Replacing side chains in a minibinder against Cor a 1

The target was the major pollen allergen Cor a 1 (isoforms 5, 6, 11 and 16).

Target sequence: MGVFNYEVETPSVIPAARLFKSYVLDGDKLIPKVAPQAITSVENVEGNGGPGTIKNITFGEGSRYKYVKERVDEVDNTNFTYSYTVIEGDVLGDKLEKVCHELKIVAAPGGGSILKISSKFHAKGDHEINAEEMKGAKEMAEKLLRAVETYLLAHSAEYN

Starting binder: DDDDDEAREAFEELVDEALRALDYFLFRDDDDDDDDDDDDDGESEIFMLFFLPFLRFLAILYSQ

Structure prediction before any mutation:
């Protein structure tokens, strides 16, 4: 039964459609270029990006972990929802059955948007999840969002 | 305006910080931390699994 939910809601001055497009279009192919020592590849082993697509992320040589597989669960370009589940990988270890992530971006009253990220950690047995690890990752994620905002404001022709 | 270029340089430093954190969690260790069990190493898996959705934002910032 142990399901641990962790949610982040962060407002943004960027309109929802634009923020969503920036998130879904190029990330997989850019990650191995940005961090080749950490992530060797991100490949679609089944599907072409829509629901049901299976993606394999291969970690770099010497890493503690070898890979993770993600199944795309939802891609909704009208309501700006993107969700996927980590279904396999040695990162899950013996403690986790799967992890479900959902990104949803809604228009904010008065302009801009609200970015909502929900993660559900499905633990095996009675294992518990330490929220302290999520605090640091949440802080970095919020900094990354502010940086993406700054980038998009400076590059008005991109992701429209 | 010149302030936009300074903002871009600032987020390059944030990208580097995020990449260092990723490297730490993937490659730390380990001869022998020991298998005492359970708690210490669970932090790496949880960080990686929680951070995965945000990696795509990071890549956008680093791209040309």
């Amino acid at each position: 039964m142990g399901v641990f939910n962790y949610e982040v809601e962060t407002p943004s001055v960027i309109p929802a459609a634009r923020l969503f497009k920036s998130y879904v279009l190029d990330g997989d192919k850019l990650i191995p270029k940005v961090a080749p020592q950490a992530i060797t590849s991100v490949e679609n082993v089944e599907g072409n990006g829509g629901p049901g697509t299976i993606k394999n992320i291969t970690f770099g040589e010497g890493s503690r972990y070898k890979y993770v597989k993600e199944r795309v669960d939802e891609v909704d370009n009208t309501n700006f929802t993107y969700s996927y589940t980590v279904i396999e990988g040695d990162v899950l270890g013996d403690k986790l059955e799967k992890v479900c992530h959902e990104l949803k971006i809604v228009a904010a009253p008065g302009g801009g948007s609200i970015l909502k990220i929900s993660s559900k950690f499905h633990a095996k047995g009675d294992h518990e999840i330490n929220a302290e690890e999520m605090k640091g990752a949440k802080e970095m994620a919020e900094k990354l969002l502010r940086a993406v905002e700054t980038y998009l404001l400076a590059h008005s022709a991109e992701y429209n | 305006d010149d302030d936009d270029d300074e903002a871009r340089e600032a987020f390059e430093e944030l990208v580097d910080e995020a990449l260092r954190a990723l490297d730490y969690f993937l490659f730390r260790d380990d001869d022998d931390d020991d298998d005492d069990d359970d708690d210490d190493d669970g932090e790496s898996e949880i960080f990686m699994l929680f951070f995965l959705p945000f990696l795509r934002f990071l890549a956008i910032l680093y791209s040309q």

All structures and binding effects here were computed, not measured, and could be mistaken.

The first candidate was Leu19Ile + Phe57Ile + Leu61Gln. Binder Leu19, in helix 1, lay against target Val34 and Ala35. In helix 2, Phe57 touched target Tyr23, Leu103, Leu115 and Val148, and Leu61 touched Ala147 and Val148. As a result of these replacements, predicted affinity was neither gained nor lost, and the starting design remained the current lead. Ile19 kept the same partners, Ile57 retained Tyr23 and Leu115, and Gln61 hydrogen-bonded to target Ser12. Opposing effects may have cancelled.

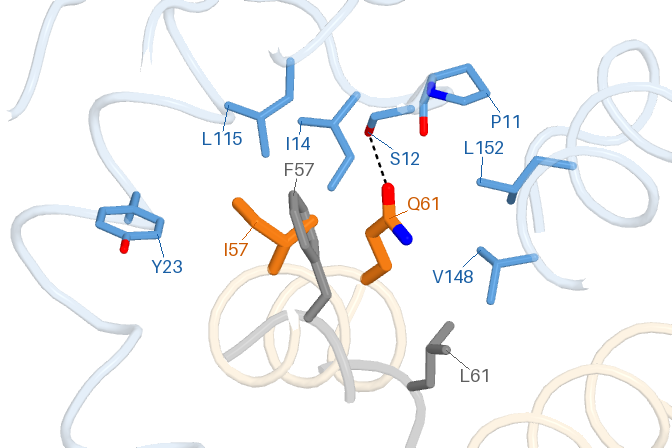
Phe57Ile and Leu61Gln near target Ser12, Tyr23, Leu115 and Val148, with old side chains gray, new ones orange and target residues blue. In every panel, a dashed line is a polar contact in that particular model; some don't hold up in repeat predictions, and the text doesn't count them.

Next came Leu22Phe + Phe51Asn + Tyr62Phe. The original residues touched target Ala38, Met140 and Leu144, and Val34, respectively. Predicted affinity diminished relative to the current lead, and the set was dropped. The binder could not be placed reliably. Putting polar asparagine against a greasy surface was a plausible cause, but the three effects could not be separated.

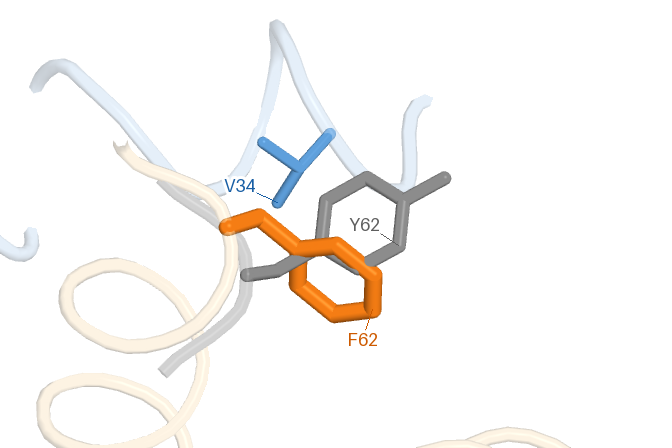
Tyr62Phe beside target Val34.

Glu45Gln changed a helix 2 residue that hydrogen-bonded to target Tyr65 and leaned on Val91. It was probably a neutral change for predicted binding and was not kept. Glutamine hydrogen-bonded to the backbone of target Val91 and Leu92 and reached Leu96, suggesting that the negative charge was dispensable.

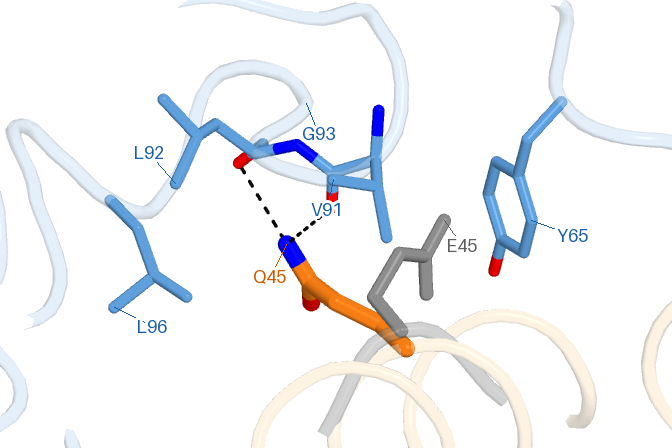
Glu45Gln with target Tyr65, Val91, Leu92 and Leu96.

Asp41Gln altered a binder loop residue that only grazed target Arg64 and Tyr65. With this replacement, predicted binding stayed put, as did the current lead. Glutamine found no lasting partner, so the position probably contributed little.

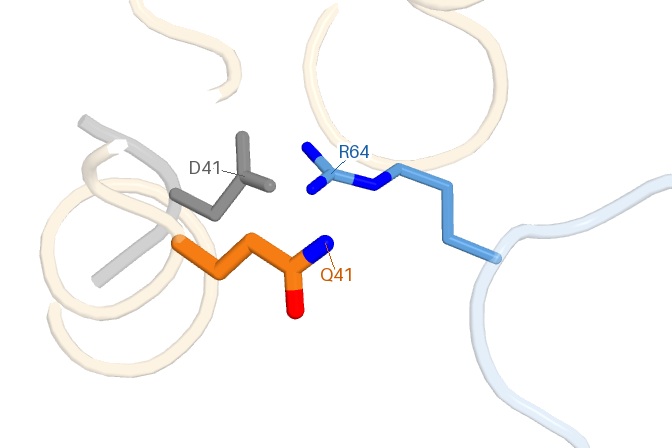
Asp41Gln near target Arg64.

Phe50Gln removed a helix 2 ring nestled among target Tyr6, Val8, Ser119, Phe121, Met134, Ala137 and Lys138. The predicted effect was a probable wash, and phenylalanine stayed. Glutamine still reached Tyr6, Phe121, Met134 and Ala137. Even a well-surrounded ring was apparently not essential.

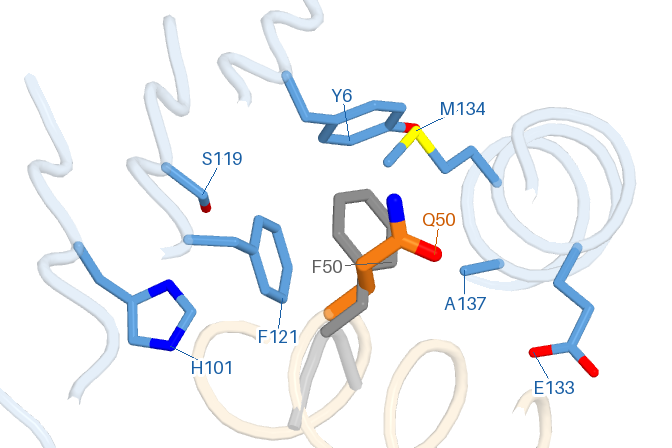
Phe50Gln among target Tyr6, Phe121, Met134 and Ala137.

Met48Ile changed a helix 2 residue that just brushed target Phe59. Following this replacement, the binder was predicted to bind more strongly, and it became the current lead. Isoleucine rested against target Phe59, Tyr65 and Val91. Its branched, less flexible side chain probably fitted this hydrophobic patch more snugly than methionine had.

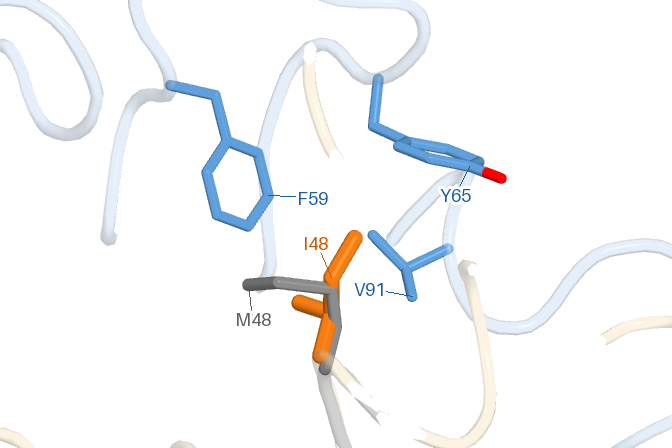
Met48Ile with target Phe59, Tyr65 and Val91.

Asp30Leu replaced a binder loop residue that formed a salt bridge with target Arg64. As a result, predicted affinity neither rose nor fell, and aspartate was retained. Leucine lay against the same arginine. Salt bridges open to water often add little net stability, which may explain the even trade.

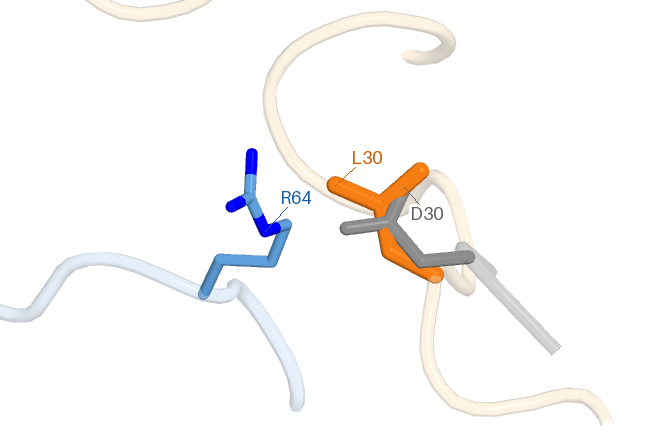
Asp30Leu beside target Arg64.

Phe54Trp enlarged a helix 2 ring that touched target Val8, Ile117 and Ala141. Predicted affinity held at the level of the current lead, which was unchanged. Tryptophan added target Leu115, while binder Phe50 lost touch with target Phe121. There seemed to be room for more bulk, but no net reward.

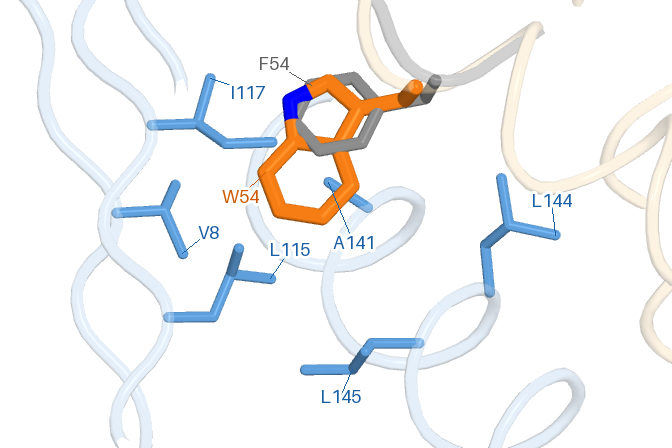
Phe54Trp with target Val8, Leu115, Ile117 and Ala141.

Ser63Met lengthened a residue at the end of binder helix 2 that skimmed target Tyr151. This was probably neutral for predicted binding and was set aside. Methionine reached target Leu30, Lys33 and Val34, but extra contact at a helix end, where fraying is common, may have been worth little.

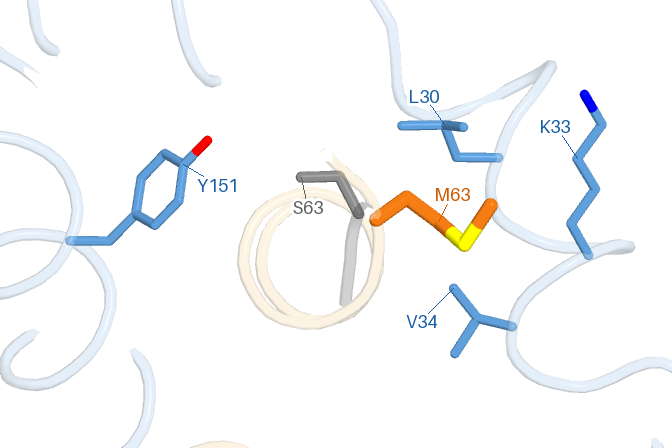
Ser63Met near target Leu30, Lys33, Val34 and Tyr151.

Phe57Ile was then tried alone. In the current lead, the ring touched target Tyr23, Leu103, Leu115, Leu145 and Val148. With this replacement, predicted binding went up, and the candidate became the current lead, carrying Ile48 and Ile57. Isoleucine met target Tyr23, Leu115 and Ile117, while helix 1 gained contacts with target Leu144 and Ala147. The smaller side chain may have let the binder settle better. In the first candidate, the accompanying replacements or the absence of Ile48 could have hidden this benefit.

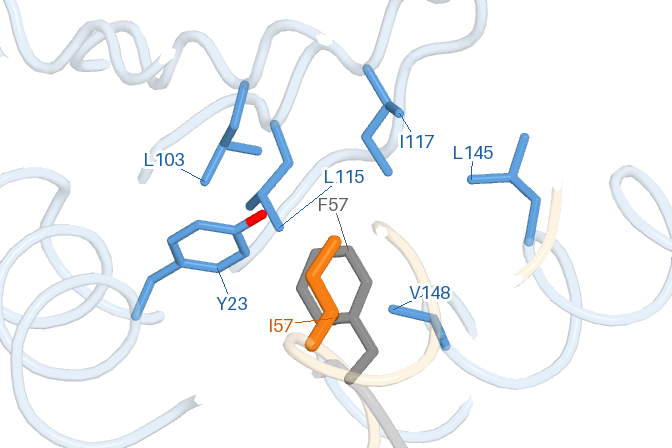
Phe57Ile among target Tyr23, Leu103, Leu115, Ile117 and Val148.

Phe50Gln was revisited in this new setting, where the ring touched target Tyr6, Phe121, Met134, Ala137 and Ala141. The prediction was again a probable wash, and the replacement was not adopted. Glutamine kept Tyr6, Phe121 and Ala137, which suggested that the site tolerated a polar group.

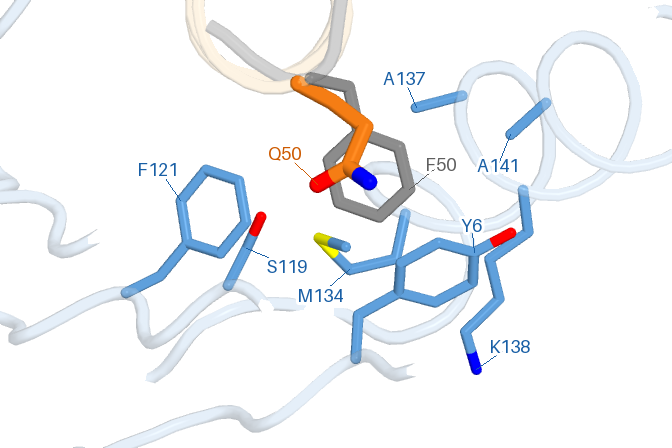
Phe50Gln with target Tyr6, Phe121, Ala137 and Ala141.

Phe50Leu replaced the same ring, with the same neighbors. Following this change, the binder was expected to bind as strongly as before, and phenylalanine remained. Leucine held all the earlier partners except target Met134. With aromatic, aliphatic and polar side chains faring alike, position 50 appeared permissive.

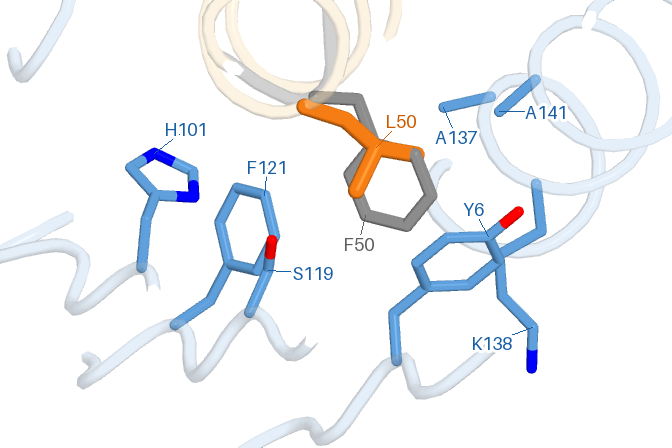
Phe50Leu with target Tyr6, Phe121, Ala137 and Ala141.

Phe25Tyr added a hydroxyl to a helix 1 ring at the fringe of target Arg64 and Tyr65. No predicted affinity was gained or lost as a result, and the current lead stood. Tyrosine was just as peripheral, so its hydroxyl probably had little to engage.

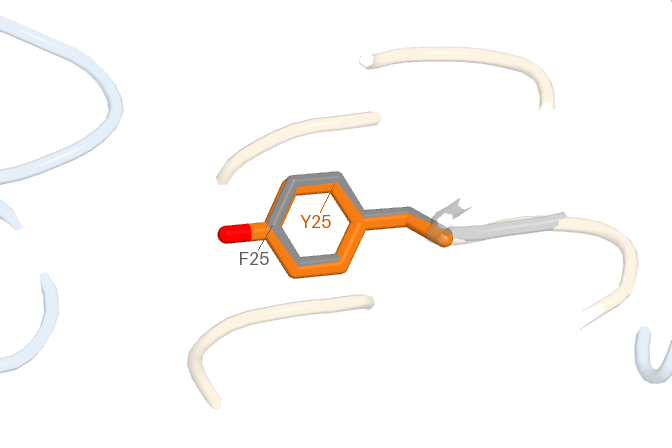
Phe25Tyr, with no target residue close enough to be drawn.

Ile48Arg changed the residue resting on target Phe59, Tyr65 and Val91. Predicted affinity fell far below that of the current lead, so isoleucine stayed. No dependable bound arrangement emerged. A long, positively charged side chain was probably ill-suited to a hydrophobic patch that also lay near target Arg64.

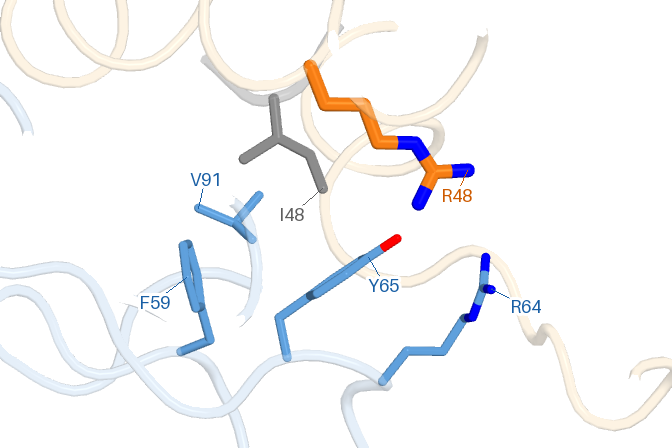
Ile48Arg laid onto the earlier design's pose, with target Phe59, Arg64, Tyr65 and Val91.

Leu49Trp + Leu61Thr + Tyr62Ile altered helix 2. Leu49 sat among target Val86, Val91, Leu92 and Val99, its backbone hydrogen-bonded to His101. Leu61 touched target Val148, Tyr151 and Leu152, and Tyr62 touched Val34. This candidate was predicted to be a far worse binder and was discarded. Its placement on the target was uncertain. Tryptophan may have overfilled its pocket, or the two beta-branched residues may have weakened the helix end, but no replacement could be singled out.

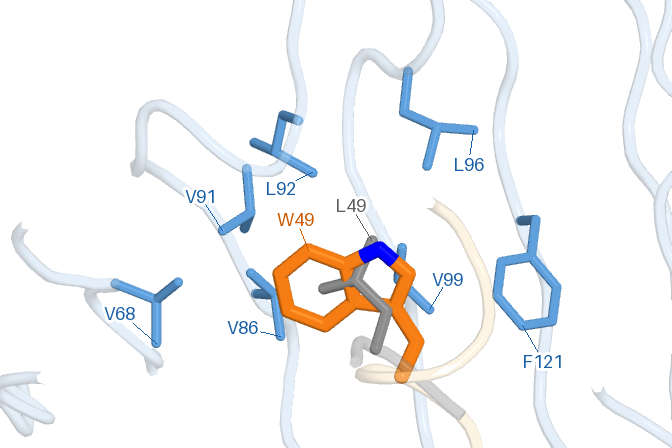
Leu49Trp among target Val86, Val91, Leu92, Val99 and Phe121.

Ser63Leu returned to the end of helix 2, where serine now touched target Leu30. With leucine there, predicted binding stayed level, and serine was kept. Like methionine, leucine reached target Leu30, Lys33 and Val34, but binder residues 59 and 60 lost some contacts, perhaps offsetting any gain.

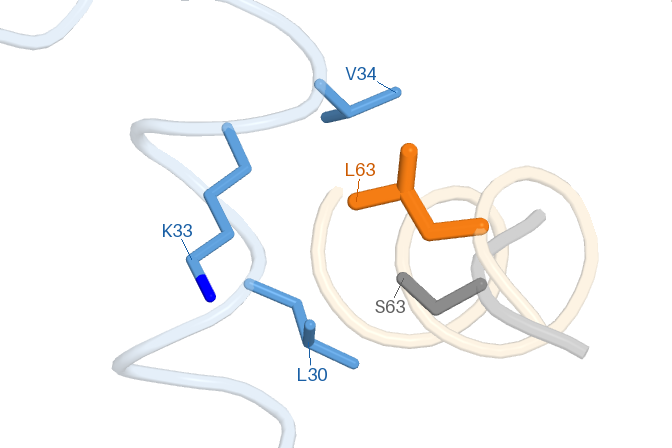
Ser63Leu with target Leu30, Lys33 and Val34.

Asp3Ser + Asp4Pro + Ala59Leu changed both ends of the binder. Asp3 had no regular partner, Asp4 grazed target Ala154 from the start of helix 1, and Ala59 in helix 2 touched target Leu30, Ile31 and Val34. The prediction was a probable improvement, and this became the current lead. Pro4 rested on Ala154, Ser3 skimmed it, and Leu59 lay against Leu30 and Ile31. Binder Ala7 also gained contact with target Thr150 and Tyr151. Serine followed by proline often starts a helix well, and leucine offers more hydrophobic surface than alanine, but the credit belonged to the set as a whole.

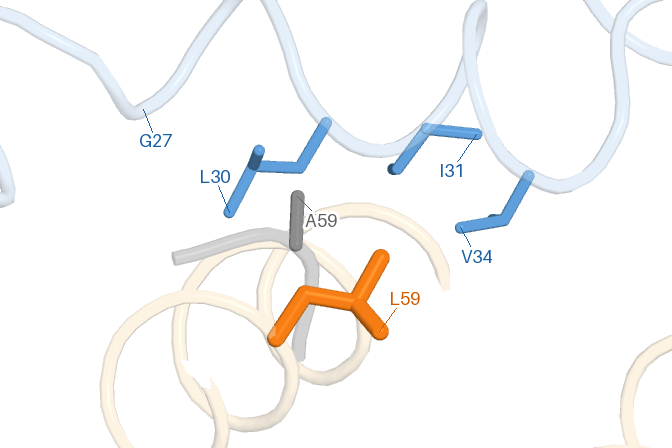
Ala59Leu with target Gly27, Leu30, Ile31 and Val34.

That candidate was the best overall. It carried Asp3Ser + Asp4Pro + Met48Ile + Phe57Ile + Ala59Leu and was predicted to bind far better than the starting design, with a confidently modelled interface.

Final binder: DDSPDEAREAFEELVDEALRALDYFLFRDDDDDDDDDDDDDGESEIFILFFLPFLRILLILYSQ

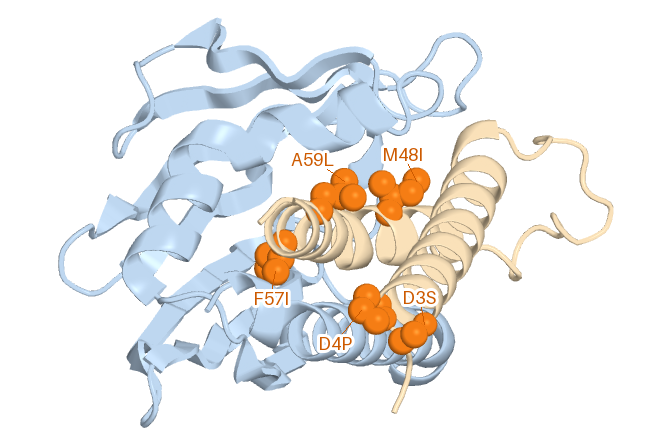
The final complex, with the target pale blue, the binder pale orange and side chains that differ from the start as orange spheres.

The predictions favored a largely hydrophobic helix 2 with well-fitted side chains. The clearest preferences were isoleucine at binder position 48, against target Phe59, Tyr65 and Val91, and isoleucine over phenylalanine at 57, near target Tyr23 and Ile117. Binder Leu49, Phe51, Phe54, Leu59 and Leu61 supplied further nonpolar contacts, although their individual importance was not established. Arg56, never varied, formed salt bridges with target Asp28 and Glu70. In helix 1, Pro4, Ala7, Phe11, Leu14 and Ala18 followed the target helix from Ala154 to Met140, and Leu26 and Phe27 met the target's loops around Ala38 and Gly60.

Binder positions 25, 30, 41, 45, 50, 54 and 63 accepted the replacements tried without benefit, so added bulk or contact was not enough by itself. The predictions argued against arginine at 48 and, only as combinations, against Leu22Phe + Phe51Asn + Tyr62Phe and Leu49Trp + Leu61Thr + Tyr62Ile. They favored keeping charge off the hydrophobic patch around target Phe59 and choosing nonpolar side chains for fit over size.